Scientist: The surface this nanobody covers is a patch of loops and neighbouring strands on a class I SAM-dependent methyltransferase from Deinococcus.

The target reads: MLLDALNLSPALDVLDVGAGDGRILRELARRGHAGRVVGVDPTPGPGVQPAHAEALPFPDASFDVVLFARVLAHLPHPARALAEARRILRPGGVVWGAAHGPAHLRATWAALGRPLAPGDTPPESALTLTCPLTVSADDARFLLGTYGREAEVSPHLFPVQDATQLLVWPLEP

The starting nanobody, numbered sequentially rather than by an antibody scheme, reads: QVQLQESGGGLVQAGGSLRLSCAASGSISSNNIRTWYRQAPGKQREWVATMKRDGRIVYASSVEGRFTLSRDNAKNTVYLQMNSLKPEDTAVYYCNLYYKYKNYWGQGTQVTVSS

Here is the predicted structure of the unmutated complex.
């Protein structure tokens, strides 16, 4: 979804900041991306390089694209991370942000009795990507497992018809 | 707004050559990315070649050594010189221009390579 919206040329050198388990890296590889693809995360999964966004281990002008997918709101120093992205970008390079939107899993979170957590603050011109899905009680239990046990899953409220929502916007480097 | 016009497609025998052009109209700087894609009937769109903002060029492995991308900044045009053409190069060729976070597409030009 994100990569389709960005429509990146396969020739571009891409850095995924906060790459986690390397999902975007694997999808770029599956698409046959020809340019360099690097992911960094302080707690990296396989194929991801350990690093903090505030001190990226790359020379100046190393990349064409830097992605901050669902990560900026979690950084202790987002302004320093953006300064590092500016440093490692080639002239004319671009930085993309992505965050969950207000409608992201709205029916699921309502059924769980929890408010949506605030994400990154996208500009008004952000692109909105929506994908409908059905969320089972088991899906909801898996989702809550990443956040602890504060909310109950009431199995009789599932399945729910819901949607993922991702906001995507350029960041000024 | 930016508009793109492809030209130069046609029918050619295997082993032959064609030169495709993609002229851009509108007010744009040279700070753009120019890409060729192609799509054969019943297949997904395939990346062919990209010229980056700094003039560096990257080719898909299937065309490297046979295709050459170049530009004429005065005419705001990129060219795809296609040599040693093969029947599997038969497709509609689309040019793409990426500028200020937006993608612009041409209408496409047909290339047919007969055996």
């Amino acid at each position: 979804m994100l990569l389709d919206a960005l429509n990146l040329s396969p020739a571009l050198d891409v850095l995924d900041v906060g790459a986690g388990d390397g999902r975007i890296l694997r999808e770029l590889a599956r698409r046959g991306h020809a340019g360099r693809v690097v992911g960094v995360d302080p707690t990296p999964g396989p194929g991801v390089q350990p690093a903090h966004a505030e001190a990226l281990p790359f020379p100046d002008a190393s990349f064409d694209v830097v992605l901050f997918a669902r990560v900026l709101a979690h950084l202790p120093h987002p302004a320093r991370a953006l300064a590092e992205a500016r440093r490692i970008l080639r002239p004319g390079g671009v930085v993309w942000g992505a965050a969950h939107g207000p409608a992201h899993l709205r029916a699921t979170w309502a059924a769980l009795g929890r408010p949506l957590a605030p994400g990154d603050t996208p500009p008004e011109s952000a692109l909105t990507l929506t994908c409908p899905l059905t969320v089972s009680a088991d899906d909801a239990r898996f989702l809550l497992g990443t956040y602890g046990r504060e909310a109950e899953v009431s199995p009789h409220l599932f399945p729910v018809q819901d949607a993922t929502q991702l906001l995507v916007w350029p960041l000024e480097p | 707004q930016v508009q793109l016009q492809e030209s130069g497609g046609g029918l050619v025998q295997a082993g032959g050559s064609l030169r495709l052009s993609c002229a851009a109209s509108g007010s744009i700087s040279s700070n753009n990315i120019r890409t060729w894609y192609r799509q054969a009937p019943g297949k997904q769109r395939e990346w062919v070649a990209t010229m980056k903002r700094d003039g560096r060029i990257v080719y898909a492995s299937s065309v490297e050594g046979r295709f050459t991308l170049s530009r004429d900044n005065a005419k705001n045009t990129v060219y795809l010189q296609m040599n040693s053409l093969k029947p599997e190069d038969t497709a509609v060729y689309y040019c793409n221009l990426y500028y200020k976070y937006k993608n612009y597409w041409g209408q496409g030009t047909q290339v047919t390579v007969s055996s």

Colleague: Every structure and change in binding we discuss is computed, not measured.

Scientist: In the binder's CDR3, Asn103 rests against target Asn7 and hydrogen-bonds to it. Gain, loss or no change from asparagine 103 to threonine?

Colleague: A predicted loss, so the starting design remains the incumbent, our best so far. The variant cannot be placed reliably. Perhaps the shorter, branched threonine cannot reach Asn7 as the amide does.

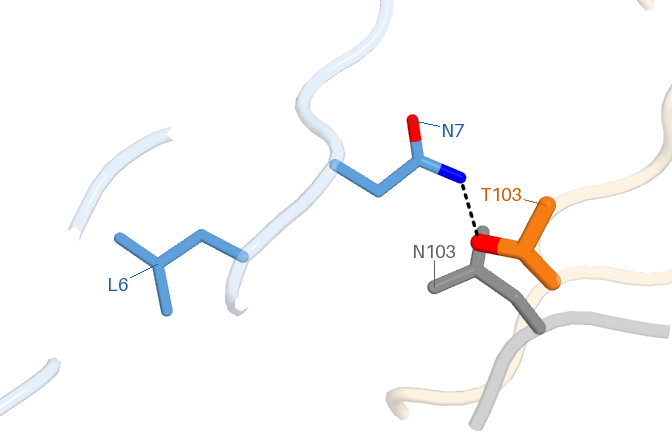
Asparagine 103 to threonine, with the old side chain gray, the new one orange, and target Leu6 and Asn7 blue. Here and below, any dashes link polar atoms that lie close in one sampled model; a bond that most other predictions lack is treated as absent in the text.

Scientist: Arg53 in CDR2 touches target Gly92 and hydrogen-bonds to its backbone. What is the expected outcome of arginine 53 to tyrosine?

Colleague: Probably improved binding, and the swap is kept. Tyrosine hydrogen-bonds to target Asp64 and lies along the loop from Arg90 to Gly93, while binder Tyr98 picks up target Val94. Shedding a positive charge near Arg90 may help, as may the broader contact.

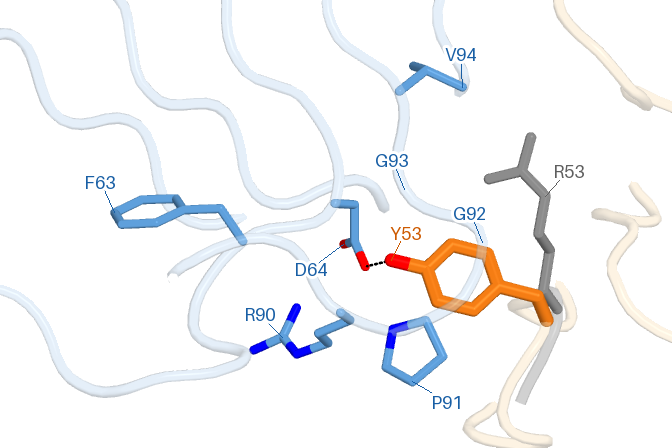
Arginine 53 to tyrosine, with target Asp64 and Arg90 through Val94.

Scientist: Thr35 in CDR1 only grazes target Ser9. What's the likely effect of threonine 35 to lysine?

Colleague: Likely a large loss in binding, so the incumbent stays. No dependable bound structure emerges, but a long, charged side chain may not fit where a small one sits.

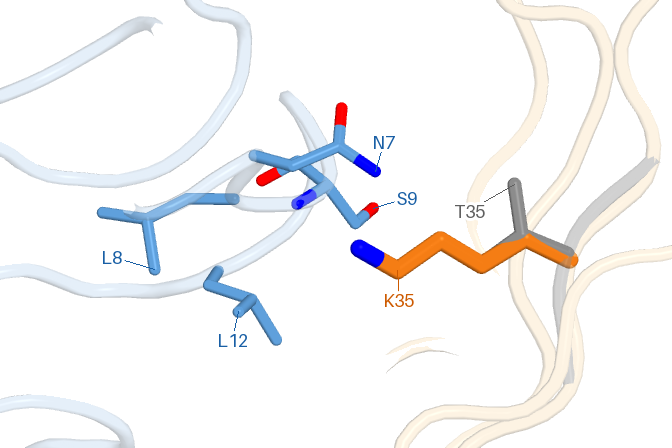
Threonine 35 to lysine, overlaid on the earlier design's pose, with target Asn7, Leu8, Ser9 and Leu12.

Scientist: This step pairs threonine 50 to asparagine with tyrosine 53 to glutamate, both in CDR2. Thr50 hydrogen-bonds to target Ser9 and touches Ala11, while Tyr53 meets target Asp64 and the Arg90 loop. Does the pair undermine what the incumbent does well?

Colleague: Yes, severely in the prediction, and it is dropped. Its placement is uncertain. Glutamate might repel Asp64, or asparagine might lose the bond to Ser9, but neither can be blamed alone.

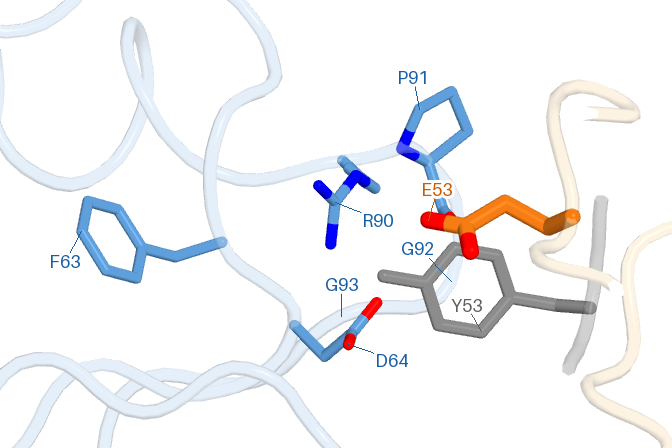
Tyrosine 53 to glutamate, with target Asp64 and Arg90 through Gly93.

Scientist: Lys52 in CDR2 forms salt bridges with target Asp13 and Asp64 and bonds to Ala11's backbone. Tyr101 in CDR3 lies against target Val94, Trp96 and Pro170 and bonds to the Val95 and Leu171 backbones. Does lysine 52 to arginine, with tyrosine 101 to glycine, strengthen the hold?

Colleague: No, predicted binding stays roughly where it was, and neither is kept. Arginine bridges only to Asp13, and glycine hardly reaches Val94 and Trp96. New contacts may compensate: binder Asn31, Tyr98 and Tyr99 meet target Pro91, Leu12 and Gly92 respectively, though binder Tyr53 leaves Gly92.

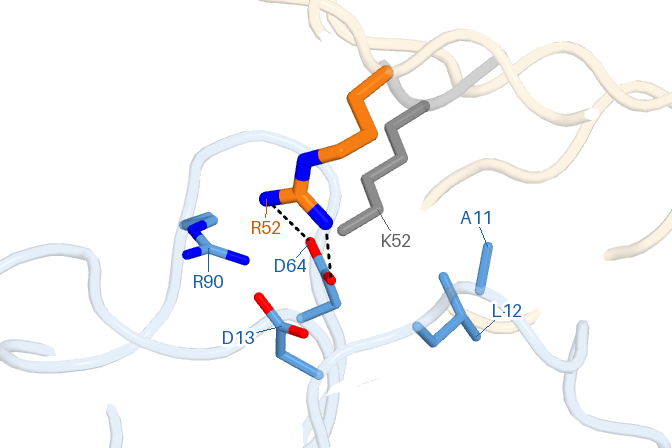
Lysine 52 to arginine, with target Ala11, Asp13, Asp64 and Arg90.

Scientist: Binder Thr35 skims target Ser9, and Tyr98 in CDR3 touches target Val94 and hydrogen-bonds to Trp96. Gain, loss or no change from threonine 35 to serine plus tyrosine 98 to leucine?

Colleague: A computed gain, and both carry forward. Serine still skims Ser9, leucine just brushes target Leu12, and binder Tyr53 loses target Gly92. These contacts don't explain the gain, and neither swap can take sole credit.

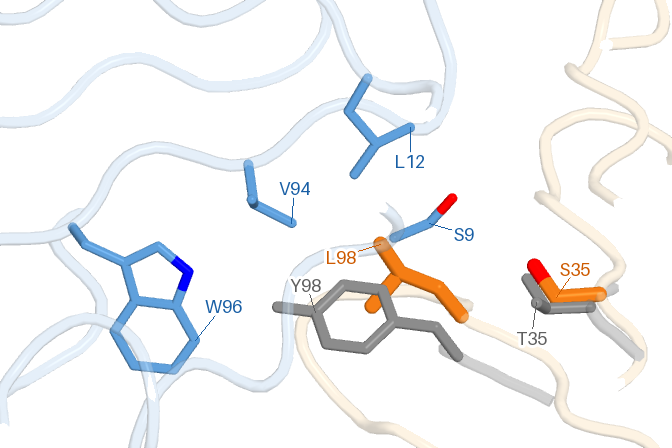
Tyrosine 98 to leucine and threonine 35 to serine, with target Ser9, Leu12, Val94 and Trp96.

Scientist: Binder Tyr101 now sits against target Val94, Val95, Pro170 and Glu172. What outcome is expected from tyrosine 101 to phenylalanine?

Colleague: Probably diminished binding, so tyrosine stays. The ring keeps Val94 and Pro170 but trades Val95 and Glu172 for target Pro173. Only the hydroxyl is removed, which suggests that it helps seat the ring.

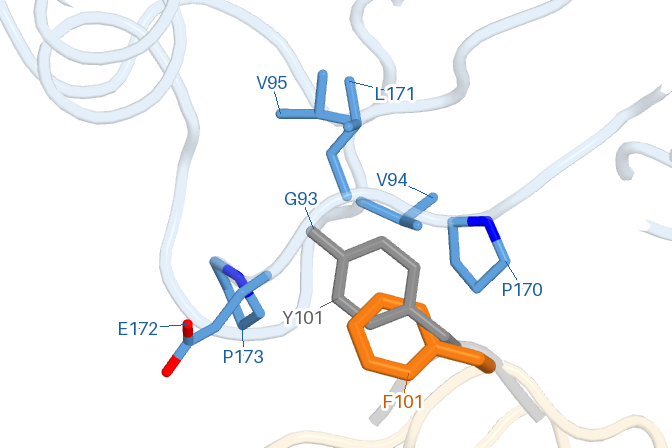
Tyrosine 101 to phenylalanine, with target Val94, Val95 and Pro170 through Pro173.

Scientist: Arg56 in CDR2 has a salt bridge to target Asp13 but lies near the likewise positive Arg90. Binder Tyr101 retains its patch around target Val94. What's the likely effect of arginine 56 to lysine with tyrosine 101 to aspartate?

Colleague: Likely a large loss, and both are discarded. There is no trustworthy pose to inspect. Aspartate seems ill suited to a greasy patch beside the acidic target Glu172, though the lysine could contribute too.

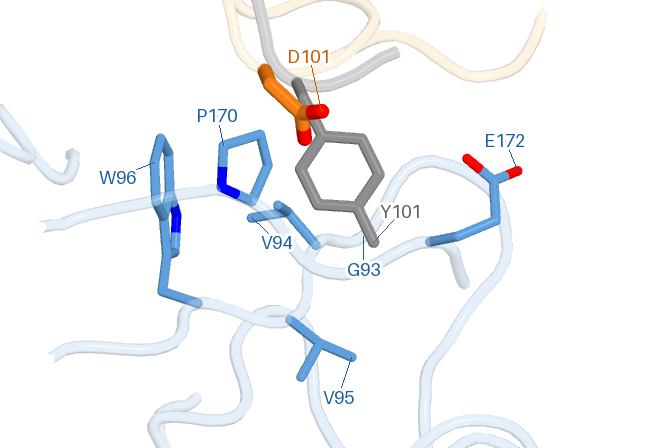
Tyrosine 101 to aspartate, with target Val94, Trp96, Pro170 and Glu172.

Scientist: Binder Tyr53 currently leans on target Arg90 and Pro91. Does tyrosine 53 to proline undermine the incumbent?

Colleague: No, it is predicted to build on it, and becomes the new incumbent. Proline only brushes target Pro91 and Gly92, while binder Lys52 gains target Leu12. Proline restricts the backbone, so loop shape may matter more here than side-chain contact.

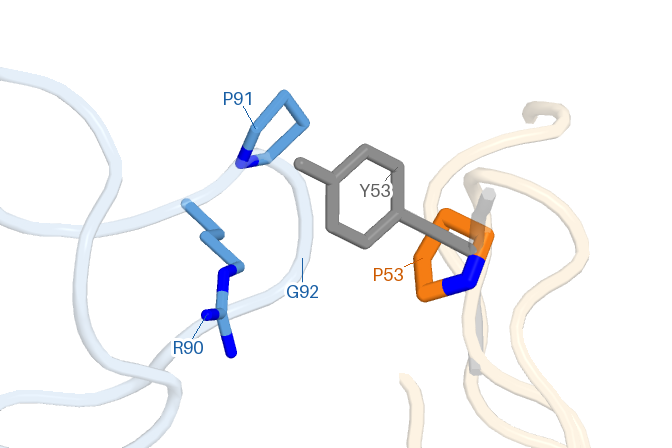
Tyrosine 53 to proline, with target Arg90, Pro91 and Gly92.

Scientist: In this incumbent, Tyr101 contacts target Val94, Val95, Trp96, Pro170 and Glu172, and hydrogen-bonds to Val95's backbone. Does tyrosine 101 to phenylalanine strengthen the hold in this setting?

Colleague: No, modelled binding gets weaker, and the incumbent stands. Phenylalanine touches target Val94, Pro170 and Pro173. It cannot make the backbone hydrogen bond, a plausible cause.

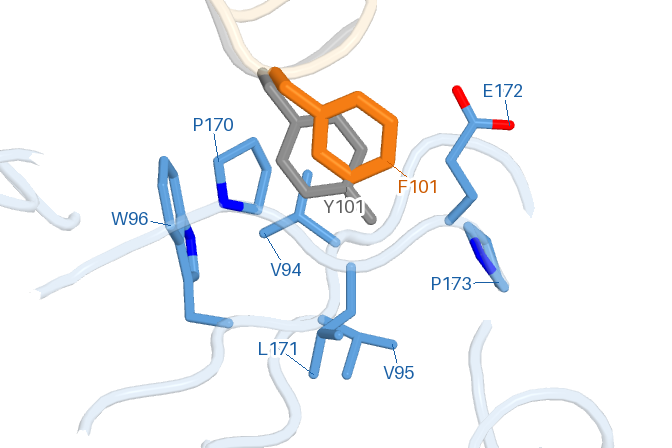
Tyrosine 101 to phenylalanine, with target Val94 through Trp96 and Pro170 through Pro173.

Scientist: Val58 in CDR2 touches target Ala11, and binder Tyr101 sits as just described. Gain, loss or no change from valine 58 to lysine together with tyrosine 101 to phenylalanine?

Colleague: A predicted loss, so neither carries forward. Lysine reaches target Ala11 and Ala34. Phenylalanine meets target Val94, Trp96, Pro170, Leu171 and Pro173 but lacks the Val95 bond, and its showing alone makes it the likelier culprit.

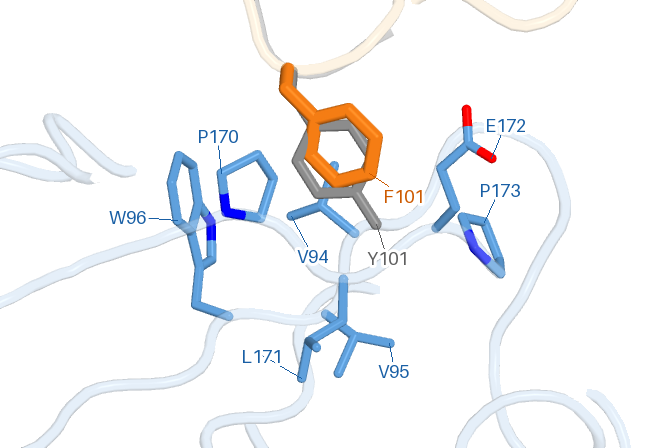
Tyrosine 101 to phenylalanine, with target Val94, Val95, Trp96, Pro170, Leu171 and Pro173.

Scientist: What is the expected outcome of tyrosine 101 to arginine, replacing the ring that covers that patch and bonds to target Val95?

Colleague: Probably diminished binding, and it is set aside. Arginine keeps target Val94 and Pro170 and forms a salt bridge with Glu172. That apparently fails to repay the lost Trp96 contact and backbone bond.

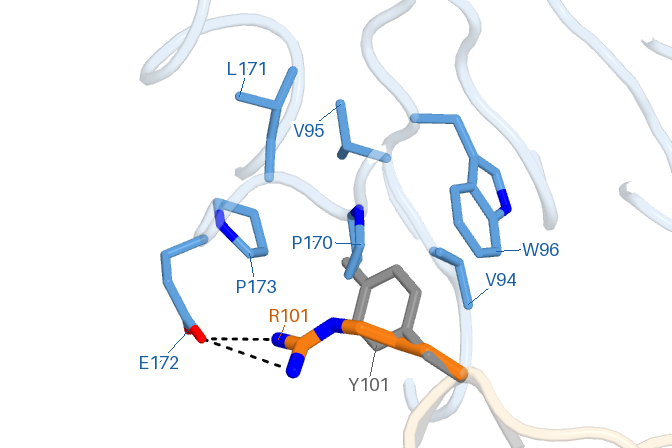
Tyrosine 101 to arginine, with target Val94, Trp96, Pro170 and Glu172.

Scientist: What's the likely effect of valine 58 to lysine alone, where valine rests on target Ala11?

Colleague: Likely no real change, so valine stays. Lysine keeps Ala11 and adds target Ala34, its carbon chain perhaps standing in for valine. This supports blaming phenylalanine for the earlier pair's loss.

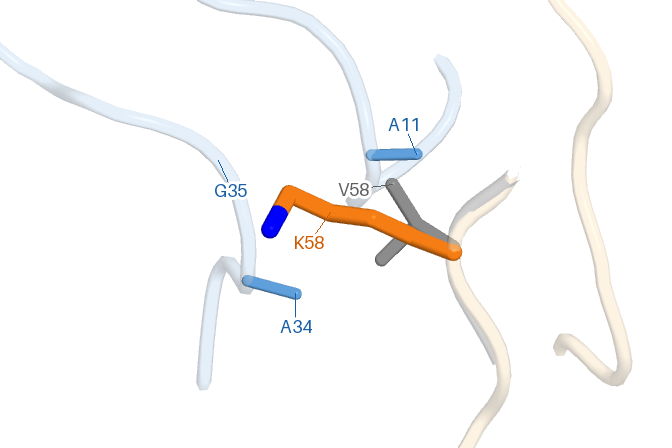
Valine 58 to lysine, with target Ala11, Ala34 and Gly35.

Scientist: Binder Tyr101 spans the target's Val94 and Pro170 strands, bonding to Val95. Does tyrosine 101 to isoleucine undermine what the incumbent does well?

Colleague: Yes, it is expected to, and tyrosine is retained. Isoleucine contacts target Trp96, Leu127 and Pro170, giving up Val94, Val95 and Glu172. Being hydrophobic seems insufficient here.

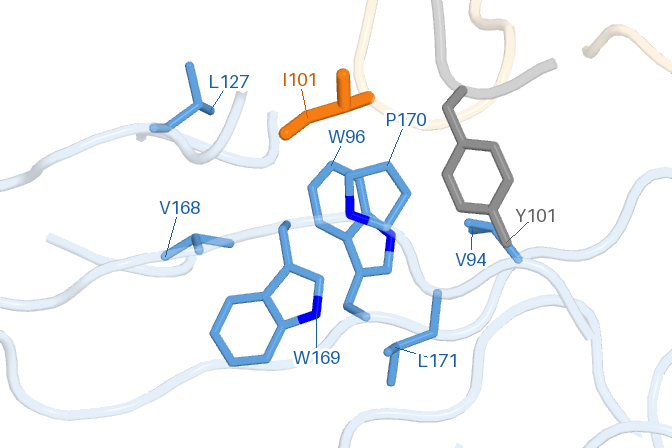
Tyrosine 101 to isoleucine, with target Val94, Trp96, Leu127 and Pro170.

Scientist: Binder Arg56 now has no salt bridge, only the like charge of target Arg90 nearby. Does arginine 56 to alanine strengthen the hold?

Colleague: No, computed binding stays about level, and the incumbent remains. Alanine makes no lasting contact with the target, which suggests that the arginine neither gives nor costs much overall.

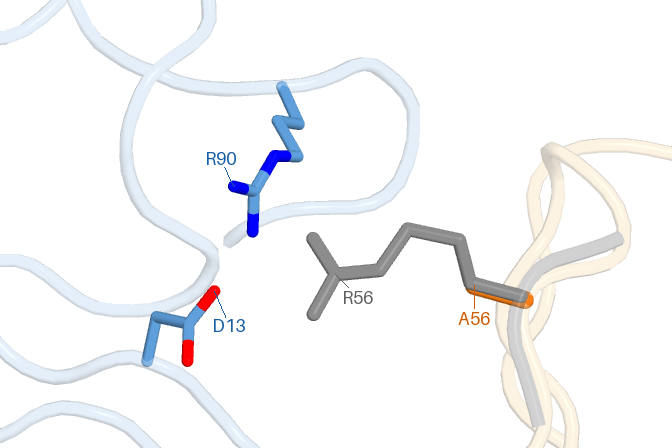
Arginine 56 to alanine, with target Asp13 and Arg90.

Scientist: Asn31 in CDR1 touches target Pro91. Gain, loss or no change from asparagine 31 to aspartate?

Colleague: Essentially no predicted change, so asparagine stays. Aspartate touches target Pro91 and Gly92. The two side chains have similar shapes, and the added charge seems to find no partner.

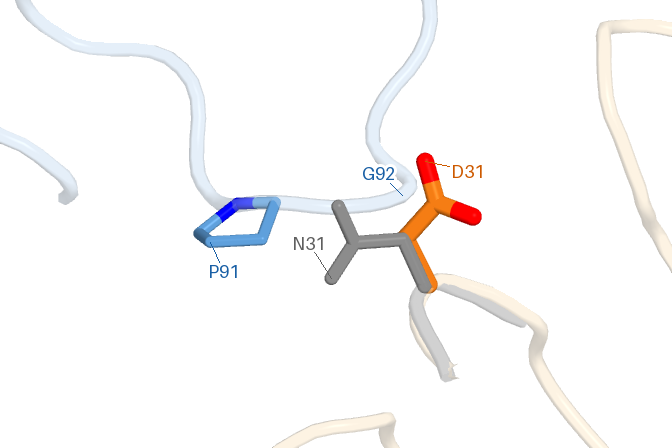
Asparagine 31 to aspartate, with target Pro91 and Gly92.

Scientist: Which design comes out best overall?

Colleague: The one carrying threonine 35 to serine, tyrosine 98 to leucine and, by way of tyrosine, arginine 53 to proline. It is predicted to bind far better than the start, with moderate confidence in the modelled interface.

Its sequence is: QVQLQESGGGLVQAGGSLRLSCAASGSISSNNIRSWYRQAPGKQREWVATMKPDGRIVYASSVEGRFTLSRDNAKNTVYLQMNSLKPEDTAVYYCNLLYKYKNYWGQGTQVTVSS

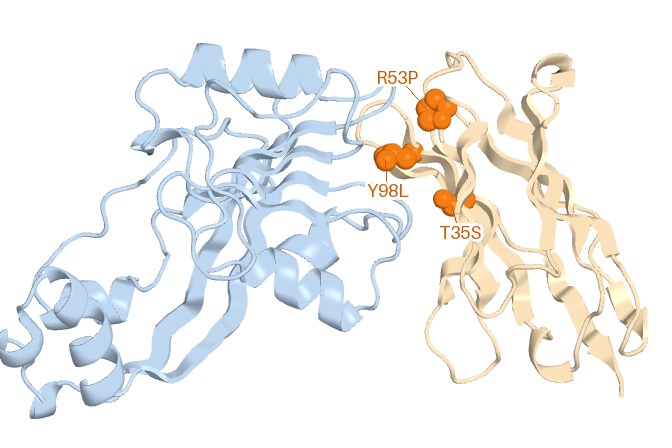
The whole final complex, with the target pale blue, the binder pale orange and side chains that differ from the start as orange spheres.

Scientist: So what does this target want from a binder?

Colleague: The predictions favor tyrosine at binder position 101, with a ring for target Val94, Trp96 and Pro170 and a hydroxyl for the Val95 backbone. Every lone replacement fares worse, although glycine paired with arginine at 52 keeps pace in an earlier incumbent.

The favored design also sets binder Lys52 against target Asp13 and Asp64, bonds binder Thr50 to target Ser9, and covers the target's Pro10 to Leu12 with binder Ile33, Val58 and framework Trp47. Of these, only position 58 is varied alone, so their importance is inferred from contacts. Proline is preferred at 53, as is serine at 35 together with leucine at 98, while 31, 56 and 58 tolerate the lone swaps tried.

The predictions argue against lysine at 35, threonine at 103, and the pairs that put an acidic side chain at 53 or 101. They also caution against simply adding contacts, since proline at 53 improves expected binding while hardly touching the target.